# Reading a nanobody interface with methylmalonyl-CoA mutase

The starting design is a nanobody whose three binding loops, CDR1 to CDR3, rest against a helical surface of methylmalonyl-CoA mutase from Streptomycetaceae. All structures and outcomes here are computational predictions about that interface, not measurements.

Target sequence: MSLTVVTCNAQYRGLLACGATSLSVVFDLPTRMGRDSDAPMASGHVGRTGVAVDSVDDMRVLFSGIPLDRISTSMAAGASAAVLVLLYQLVAEEQGVAADRLRGQAARRSRIFPPGPSARLDAELRAYCRSEIPEWFTGPQPAAAPARHGHGSTDPAVEARQAERIAKLRAWRCQERVAEALLRMRRAAAGSDNVVYPMKDALSAGATVGEVCDVLRDTWGTHPPAAADHAGGADPAGATAWRPPDPRSRRGQPFR

Starting nanobody: QVQLQESGGGLVQAGGSLRLSCAASGRTSDIYGVGWYRQAPGKERELVATIFIFGDANYADSVRGRFTIARDNAKNTVYLQMNSLNPEDTAVYYCNAKALLYSGPGTESYWGQGTQVTVSS

Backbone model:
């Protein structure tokens, strides 16, 4: 049993038909780390520990037929929380849902960027939500994520299908609009403007999760990948996604 | 303000190659795309190739497989490698840069003065 946006959508619609008023989404490792499903480092991980979402097209399928003003959605997003919240908002806008009716939350703590830029992104996301989706982060926190089904093994067909979806997106989108929006993100990231606003524009234009995160990696750097990170990065059951600093790594200090 | 300087044009025999350069100066960090256009005598200017920051190169059908566009970000220069040239490639080649405005949400284009490419049969 493989987790895809189609299979997860069917499961969510079933839960809602049985009376659920909240949903929990668990994203796969590449999505949580802000990498596209066709990236070399994503190989063997697509759809394994959660659902792959690479773009607004995927988020649209995931919530197809689900009125976003009538549920609260918890996202186990990890490092890519801002991107996933924005994708969710874009789908809600396509449904005509008023911004003040969106309720949910996302898991915190980015492991993509160094501590300073990660704290900045968290603060800018909160400021963005306060202004643009004001009921996000204000509702009660759901108790627990639902059990993860169909886990443990990679399905090559799922990975190939997801790569095909990305290729179609890139062929269909306006490359100029995407490039313009991504450069506006770089400008904001290099300066002091809130990056979440141009990030939404890029995602709306058809930028992928990986492309958006790559702009920020190029500007802010990457949280250092010590050898222990690669060995410990395969501990999805640990649930924190965050590892304590290794004395051999460059930073033993807590994140500010 | 972006300024563009094309170079590398000239006279070449059919089947030959040329490499055009488009060097950008000024506010080059605002550029999100560069394209090469060409205009033959009596014809409208046509797009030849484009390359966008963060994106793939794109080519007109008439040059696909023969021309290659590439960026050297360290030099703020975009190159057009033109192989297997034929007389129909004879034109003035113009570099175009698309950039964000310094302030505000708009964009603008900048053009070079052009460089002549002549392919003799």
């Amino acid at each position: 049993m493989s987790l895809t946006v189609v299979t997860c959508n069917a499961q969510y619609r079933g839960l809602l038909a049985c009376g659920a008023t909240s949903l929990s989404v668990v994203f796969d490792l590449p999505t949580r780390m802000g990498r596209d499903s066709d990236a070399p480092m994503a190989s063997g991980h697509v759809g394994r520990t959660g659902v792959a979402v690479d773009s607004v097209d995927d988020m649209r399928v995931l919530f197809s037929g689900i009125p976003l003003d009538r549920i609260s959605t918890s996202m186990a997003a990890g490092a890519s929380a801002a991107v996933l919240v924005l994708l969710y908002q874009l789908v809600a806008e396509e449904q005509g849902v008023a911004a003040d009716r969106l309720r949910g939350q996302a898991a915190r703590r980015s492991r993509i960027f160094p501590p300073g830029p990660s704290a900045r992104l968290d603060a800018e996301l909160r400021a963005y939500c306060r202004s643009e989706i004001p009921e996000w982060f204000t509702g009660p926190q759901p108790a627990a994520a639902p059990a993860r089904h169909g886990h443990g093994s990679t399905d090559p067909a799922v990975e190939a299908r997801q790569a095909e979806r990305i290729a179609k997106l890139r062929a269909w989108r306006c490359q100029e609009r995407v490039a313009e929006a991504l450069l506006r993100m770089r400008r904001a990231a290099a300066g002091s403007d809130n990056v979440v606003y141009p990030m939404k524009d890029a995602l709306s234009a058809g930028a992928t999760v990986g492309e958006v995160c790559d702009v920020l990696r190029d500007t802010w750097g990457t949280h250092p990948p010590a050898a222990a990170d690669h060995a410990g990065g395969a501990d999805p059951a640990g649930a924190t996604a965050w590892r304590p600093p290794d004395p051999r790594s460059r930073r033993g200090q807590p994140f500010r | 303000q972006v300024q563009l300087q094309e170079s590398g044009g000239g006279l070449v025999q059919a089947g030959g190659s040329l490499r055009l350069s488009c060097a950008a100066s000024g506010r080059t960090s605002d550029i999100y795309g560069v394209g090469w256009y060409r205009q033959a005598p009596g014809k409208e200017r046509e797009l030849v190739a484009t390359i966008f920051i963060f994106g793939d190169a794109n080519y007109a059908d008439s040059v696909r497989g023969r021309f290659t566009i590439a960026r050297d970000n360290a030099k703020n220069t975009v190159y057009l490698q033109m192989n297997s040239l034929n007389p129909e490639d004879t034109a003035v080649y113009y570099c175009n840069a698309k950039a964000l405005l310094y302030s505000g949400p708009g964009t603008e284009s900048y053009w070079g003065q052009g460089t002549q490419v002549t392919v003799s049969s």

Numbering is sequential along each chain, and substitutions always belong to the binder. Its Tyr32, Phe52, Phe54 and Leu100 cover a nonpolar patch formed by target Ala179, Leu182, Leu183 and Val215. At the charged rim, binder Asp30 forms a salt bridge with target Arg187, and CDR3 makes backbone hydrogen bonds to target Arg184 and Arg187.

## Y32F/Y102S

Does Y32F/Y102S tend to improve or spoil binding? It is predicted to improve it, and this variant becomes the parent sequence, the base for further substitutions.

In CDR1, Phe32 gives up tyrosine's hydrogen bond to target Glu176 but still lies against Glu176, Ala179, Glu180 and Leu183, so the hydroxyl seems dispensable. CDR3 position 102 only grazes target Arg187, before and after. Either substitution could explain the gain.

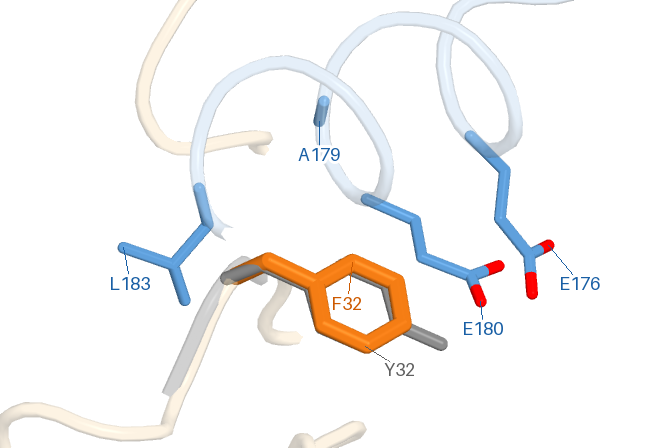
Y32F, with the old side chain gray, the new one orange, and target Glu176, Ala179, Glu180 and Leu183 blue. Only one of the repeated predictions is pictured each time, with dashes for its possible hydrogen bonds; only those that persist from model to model count as bonds in the text.

## I31V/S102G

Tighter or looser binding after I31V/S102G? Much looser, by prediction, so the parent sequence stays.

Binder Ile31 and Ser102 merely brush target Leu183 and Arg187, respectively, yet the variant cannot be placed reliably. Such light contacts do not explain the loss.

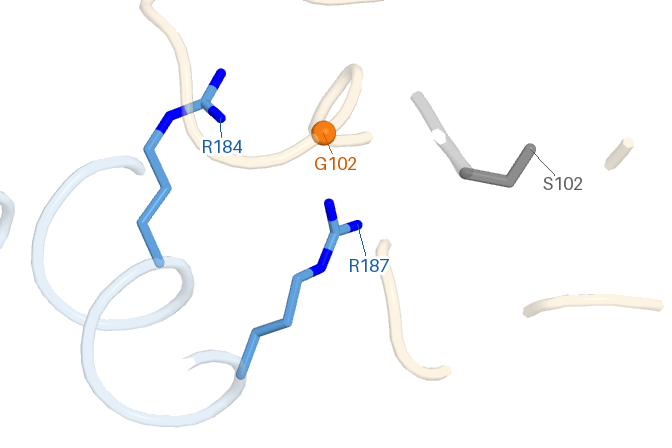
S102G overlaid on the parent pose, beside target Arg184 and Arg187.

## G33I/D56R

Does G33I/D56R reduce the binder's hold on the target? No, the modelled hold becomes firmer, and both substitutions carry forward.

Ile33 in CDR1 reaches target Glu176, where glycine had no steady contact. In CDR2, Arg56 rests on target Gln175, which aspartate only skimmed, despite the nearby positive charges of target Arg170 and Arg173. Binder Lys98 gains a salt bridge to Glu176 and binder Ile53 meets Leu183, while Phe54 leaves target Arg186. The added contacts may outweigh the repulsion.

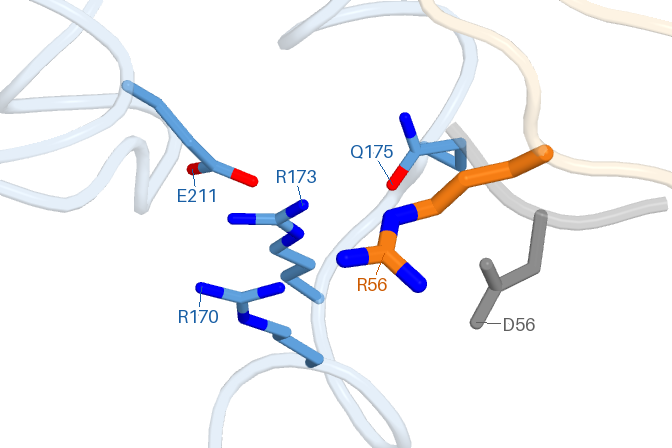
D56R with target Arg170, Arg173, Gln175 and Glu211.

## R56Y/L100E

How would you describe the impact of R56Y/L100E on binding? Strongly negative in the prediction, and the pair is dropped.

No dependable pose emerges. In the parent sequence, Arg56 contacts target Gln175, and Leu100 in CDR3 lies across target Leu183, Arg184 and Arg187. Glutamate might seem suited to those arginines, but burying its charge beside Leu183 could be costly. Tyr56 may also contribute.

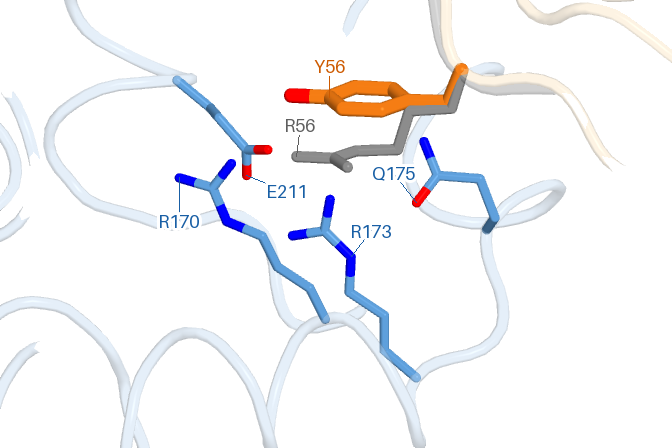
R56Y overlaid on the parent pose, near target Arg170, Arg173 and Gln175.

## F52Y/F54L/N58D

Should F52Y/F54L/N58D go into an affinity-maturation round? Yes; it boosts predicted binding and joins the parent sequence.

All three sit in CDR2. Tyr52 keeps target Gln175 and Ala179 but releases Glu176. Leu54 retains target Leu182 and Val215 and adds Glu211 and Asp214, while position 58 still makes no steady contact. Binder Ile53 now also reaches Ala179, Leu182 and Arg186. The smaller leucine may let the loop settle closer, though its effect is not isolated.

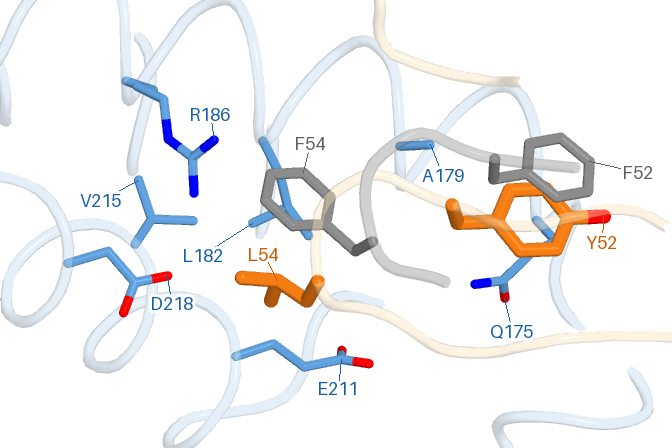
F54L and F52Y among target Gln175, Ala179, Leu182, Glu211 and Val215.

## D30N/L101I

What is your verdict on D30N/L101I: tighter, looser or the same? About the same, as computed, so the parent sequence stands.

Asn30 in CDR1 loses the salt bridge to target Arg187, and Ile101 in CDR3 loses the backbone hydrogen bond to it. Both bonds may be worth little because water competes for polar groups at the rim.

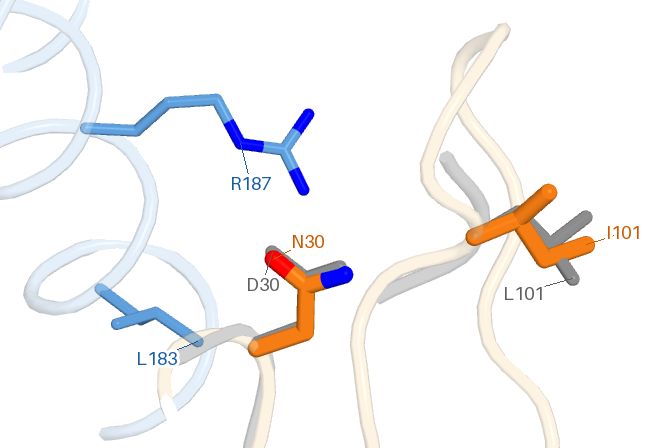
D30N and L101I beside target Leu183 and Arg187.

## F32N/Y52Q

Would you expect F32N/Y52Q to improve or spoil binding? It is predicted to spoil it badly and is discarded.

The variant has no convincing placement. Binder Phe32 and Tyr52 normally flank target Ala179, also covering Leu183 and Gln175, respectively. Smaller, polar amides probably cannot replace those broad rings.

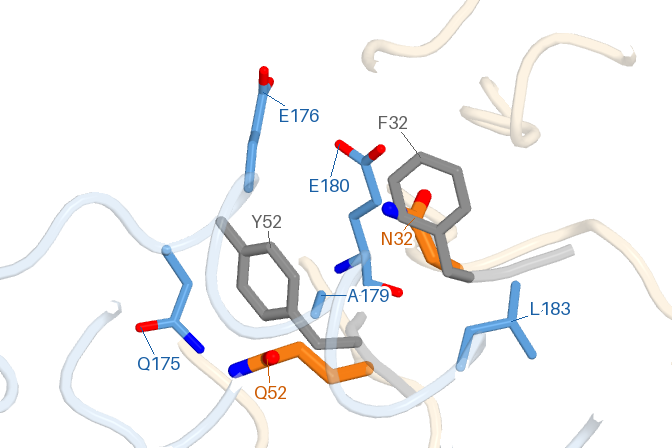
F32N and Y52Q with target Gln175, Ala179 and Leu183.

## Y52V/I53Y/G104L

Is binding tighter or looser with Y52V/I53Y/G104L? Looser in the model, and none of the three is kept.

Val52 holds target Ala179 but loses Gln175, while Tyr53 loses Ala179 but holds Leu182, Leu183 and Arg186. In CDR3, Leu104 lacks glycine's faint touch on target Arg184. The pose shifts, bringing binder Phe32 onto Glu176 and taking binder Leu54 off Glu211 and Asp214. Redistributing bulk in CDR2 plausibly upsets its fit.

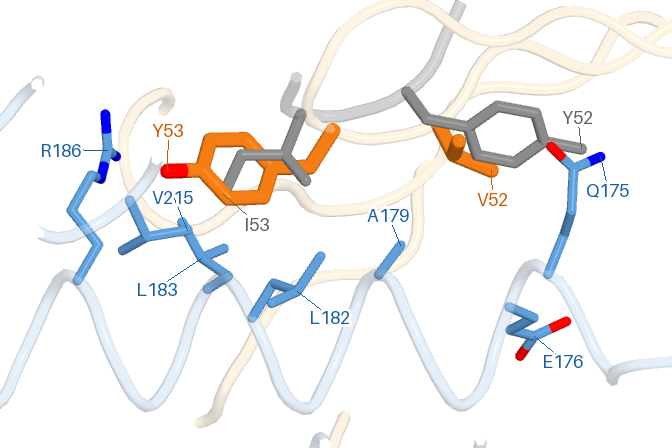
I53Y and Y52V against target Gln175, Ala179, Leu182, Leu183 and Arg186.

## I53H/L100E

Does I53H/L100E change how well the binder holds on? Yes, the predicted hold is greatly reduced, and the parent sequence remains.

Binder Ile53 and Leu100 both cover target Leu183, and with polar replacements no trustworthy pose is found. L100E has now accompanied two large losses, which casts suspicion on it, although it never appears alone.

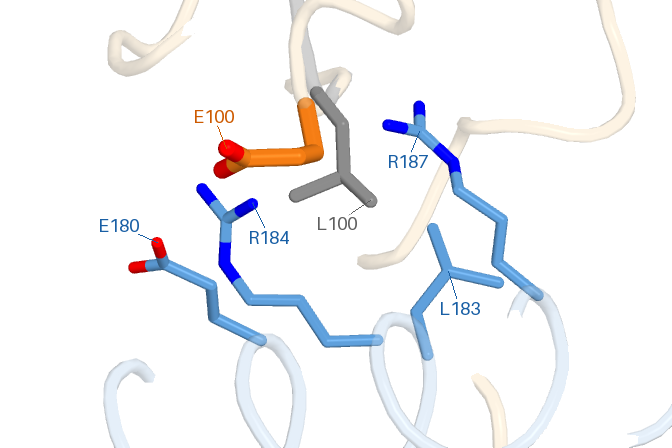
L100E overlaid on the parent pose, with target Glu180, Leu183, Arg184 and Arg187.

## S29E/I33V/P105R

What impact does S29E/I33V/P105R have on binding? Negligible, the prediction suggests, so it is not adopted.

CDR1 position 29 still just brushes target Leu183, and Val33 touches target Glu176 more lightly than isoleucine. In CDR3, Arg105 preserves proline's hydrogen bond to target Arg184, presumably because it uses the backbone.

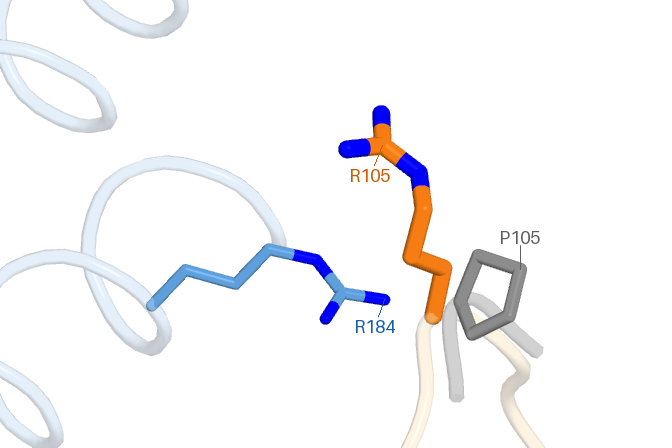
P105R beside target Arg184.

## I33V/T107S

Does I33V/T107S belong in an affinity-maturation round? It is optional; computed binding seems unaffected, and the parent sequence is retained.

Each side chain loses a methyl group, easing Val33 away from target Glu176 and CDR3's Ser107 away from target Glu180. Neither close contact appears essential.

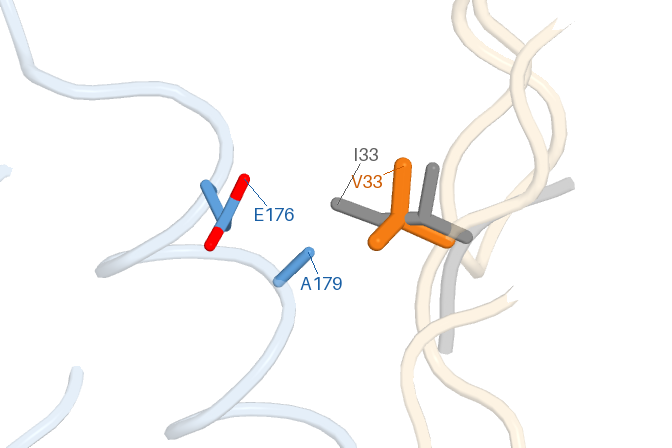
I33V near target Glu176 and Ala179.

## L101S/S102G

Tighter, looser or the same with L101S/S102G? Predicted binding is about the same, and neither substitution carries forward.

The backbone hydrogen bond to target Arg187 passes from binder position 101 to Gly102. Binder Ile33 gains Ala179, while binder Leu100 loses Glu180. Tolerance of S102G here points toward I31V in the earlier loss, though the backgrounds differ.

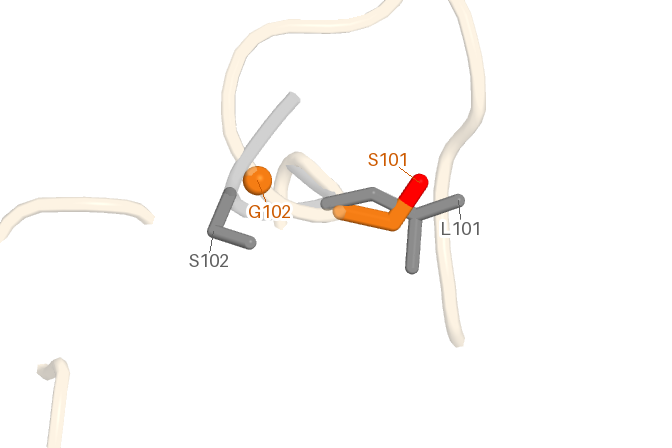
S102G and L101S, with no target residue close enough to draw.

## I31L/F32E

Does I31L/F32E improve or spoil binding? It severely spoils predicted binding and is set aside.

No reliable arrangement is found. Glu32 would replace the ring covering target Ala179 and Leu183 with a negative charge near target Glu180, a likely mismatch. However, both variants altering binder Ile31 fare badly, so that residue may help shape CDR1 despite scarcely touching the target.

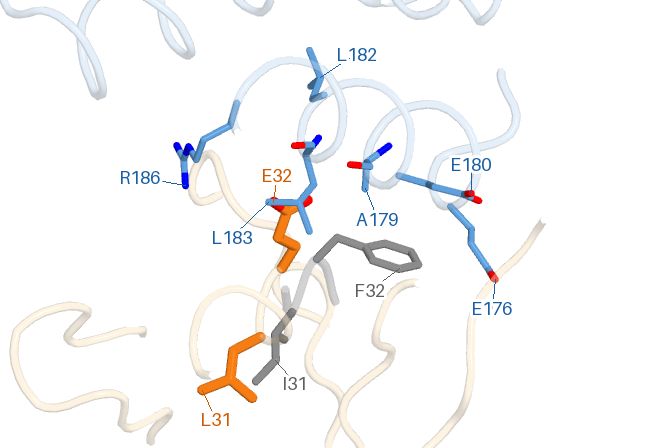
F32E and I31L overlaid on the parent pose, near target Glu176, Ala179, Glu180 and Leu183.

## G106W/T107R

Tighter or looser after G106W/T107R? Far looser, as modelled, leaving the parent sequence unchanged.

In CDR3, Gly106 skims target Arg184 and Thr107 rests on target Glu180. The variant shifts pose: Trp106 meets target Glu211, Arg107 forms a salt bridge with target Asp218, and binder Lys98 stops nestling against Glu176. The bulkier residues may not fit the original arrangement, and their new contacts apparently fail to compensate.

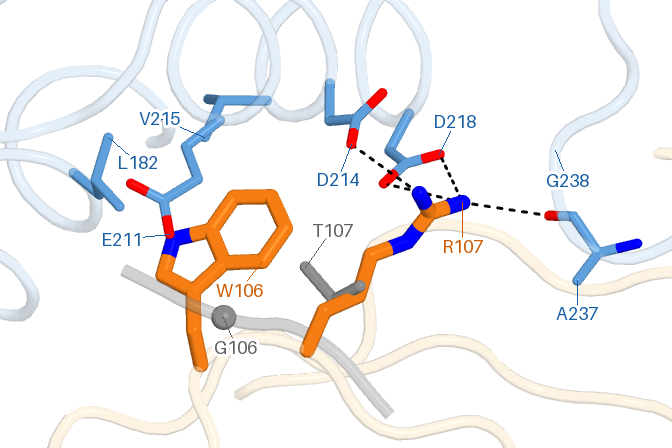
T107R and G106W near target Glu211 and Asp218, with the parent overlaid on the variant's pose.

## What this target wants

The best design carries Y32F/G33I/F52Y/F54L/D56R/N58D/Y102S. Its interface is confidently modelled, and it is predicted to bind far better than the start.

Final sequence: QVQLQESGGGLVQAGGSLRLSCAASGRTSDIFIVGWYRQAPGKERELVATIYILGRADYADSVRGRFTIARDNAKNTVYLQMNSLNPEDTAVYYCNAKALLSSGPGTESYWGQGTQVTVSS

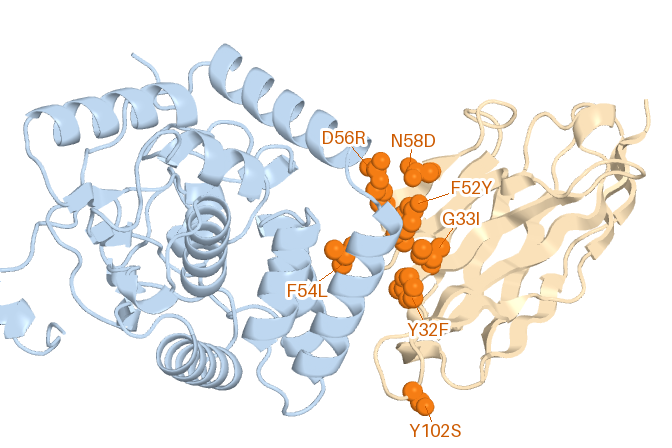
The final complex, with the target pale blue, the binder pale orange and substituted side chains as orange spheres.

The predictions favor nonpolar cover over target Ala179, Leu182, Leu183 and Val215: aromatic rings at binder positions 32 and 52, and branched aliphatic side chains at 53, 54 and 100. Around that core, binder Lys98 pairs with Glu176, isoleucine or valine serves at 33, and binder Arg56 is accommodated against Gln175. Binder positions 29, 30, 101 and 105 appear more forgiving.

Because the substitutions come in groups, these preferences are inferences. Within that limit, the predictions favor keeping Ile31 and avoiding charged or strongly polar replacements in the core, a shift of bulk from 52 to 53, and large side chains at 106 and 107 together.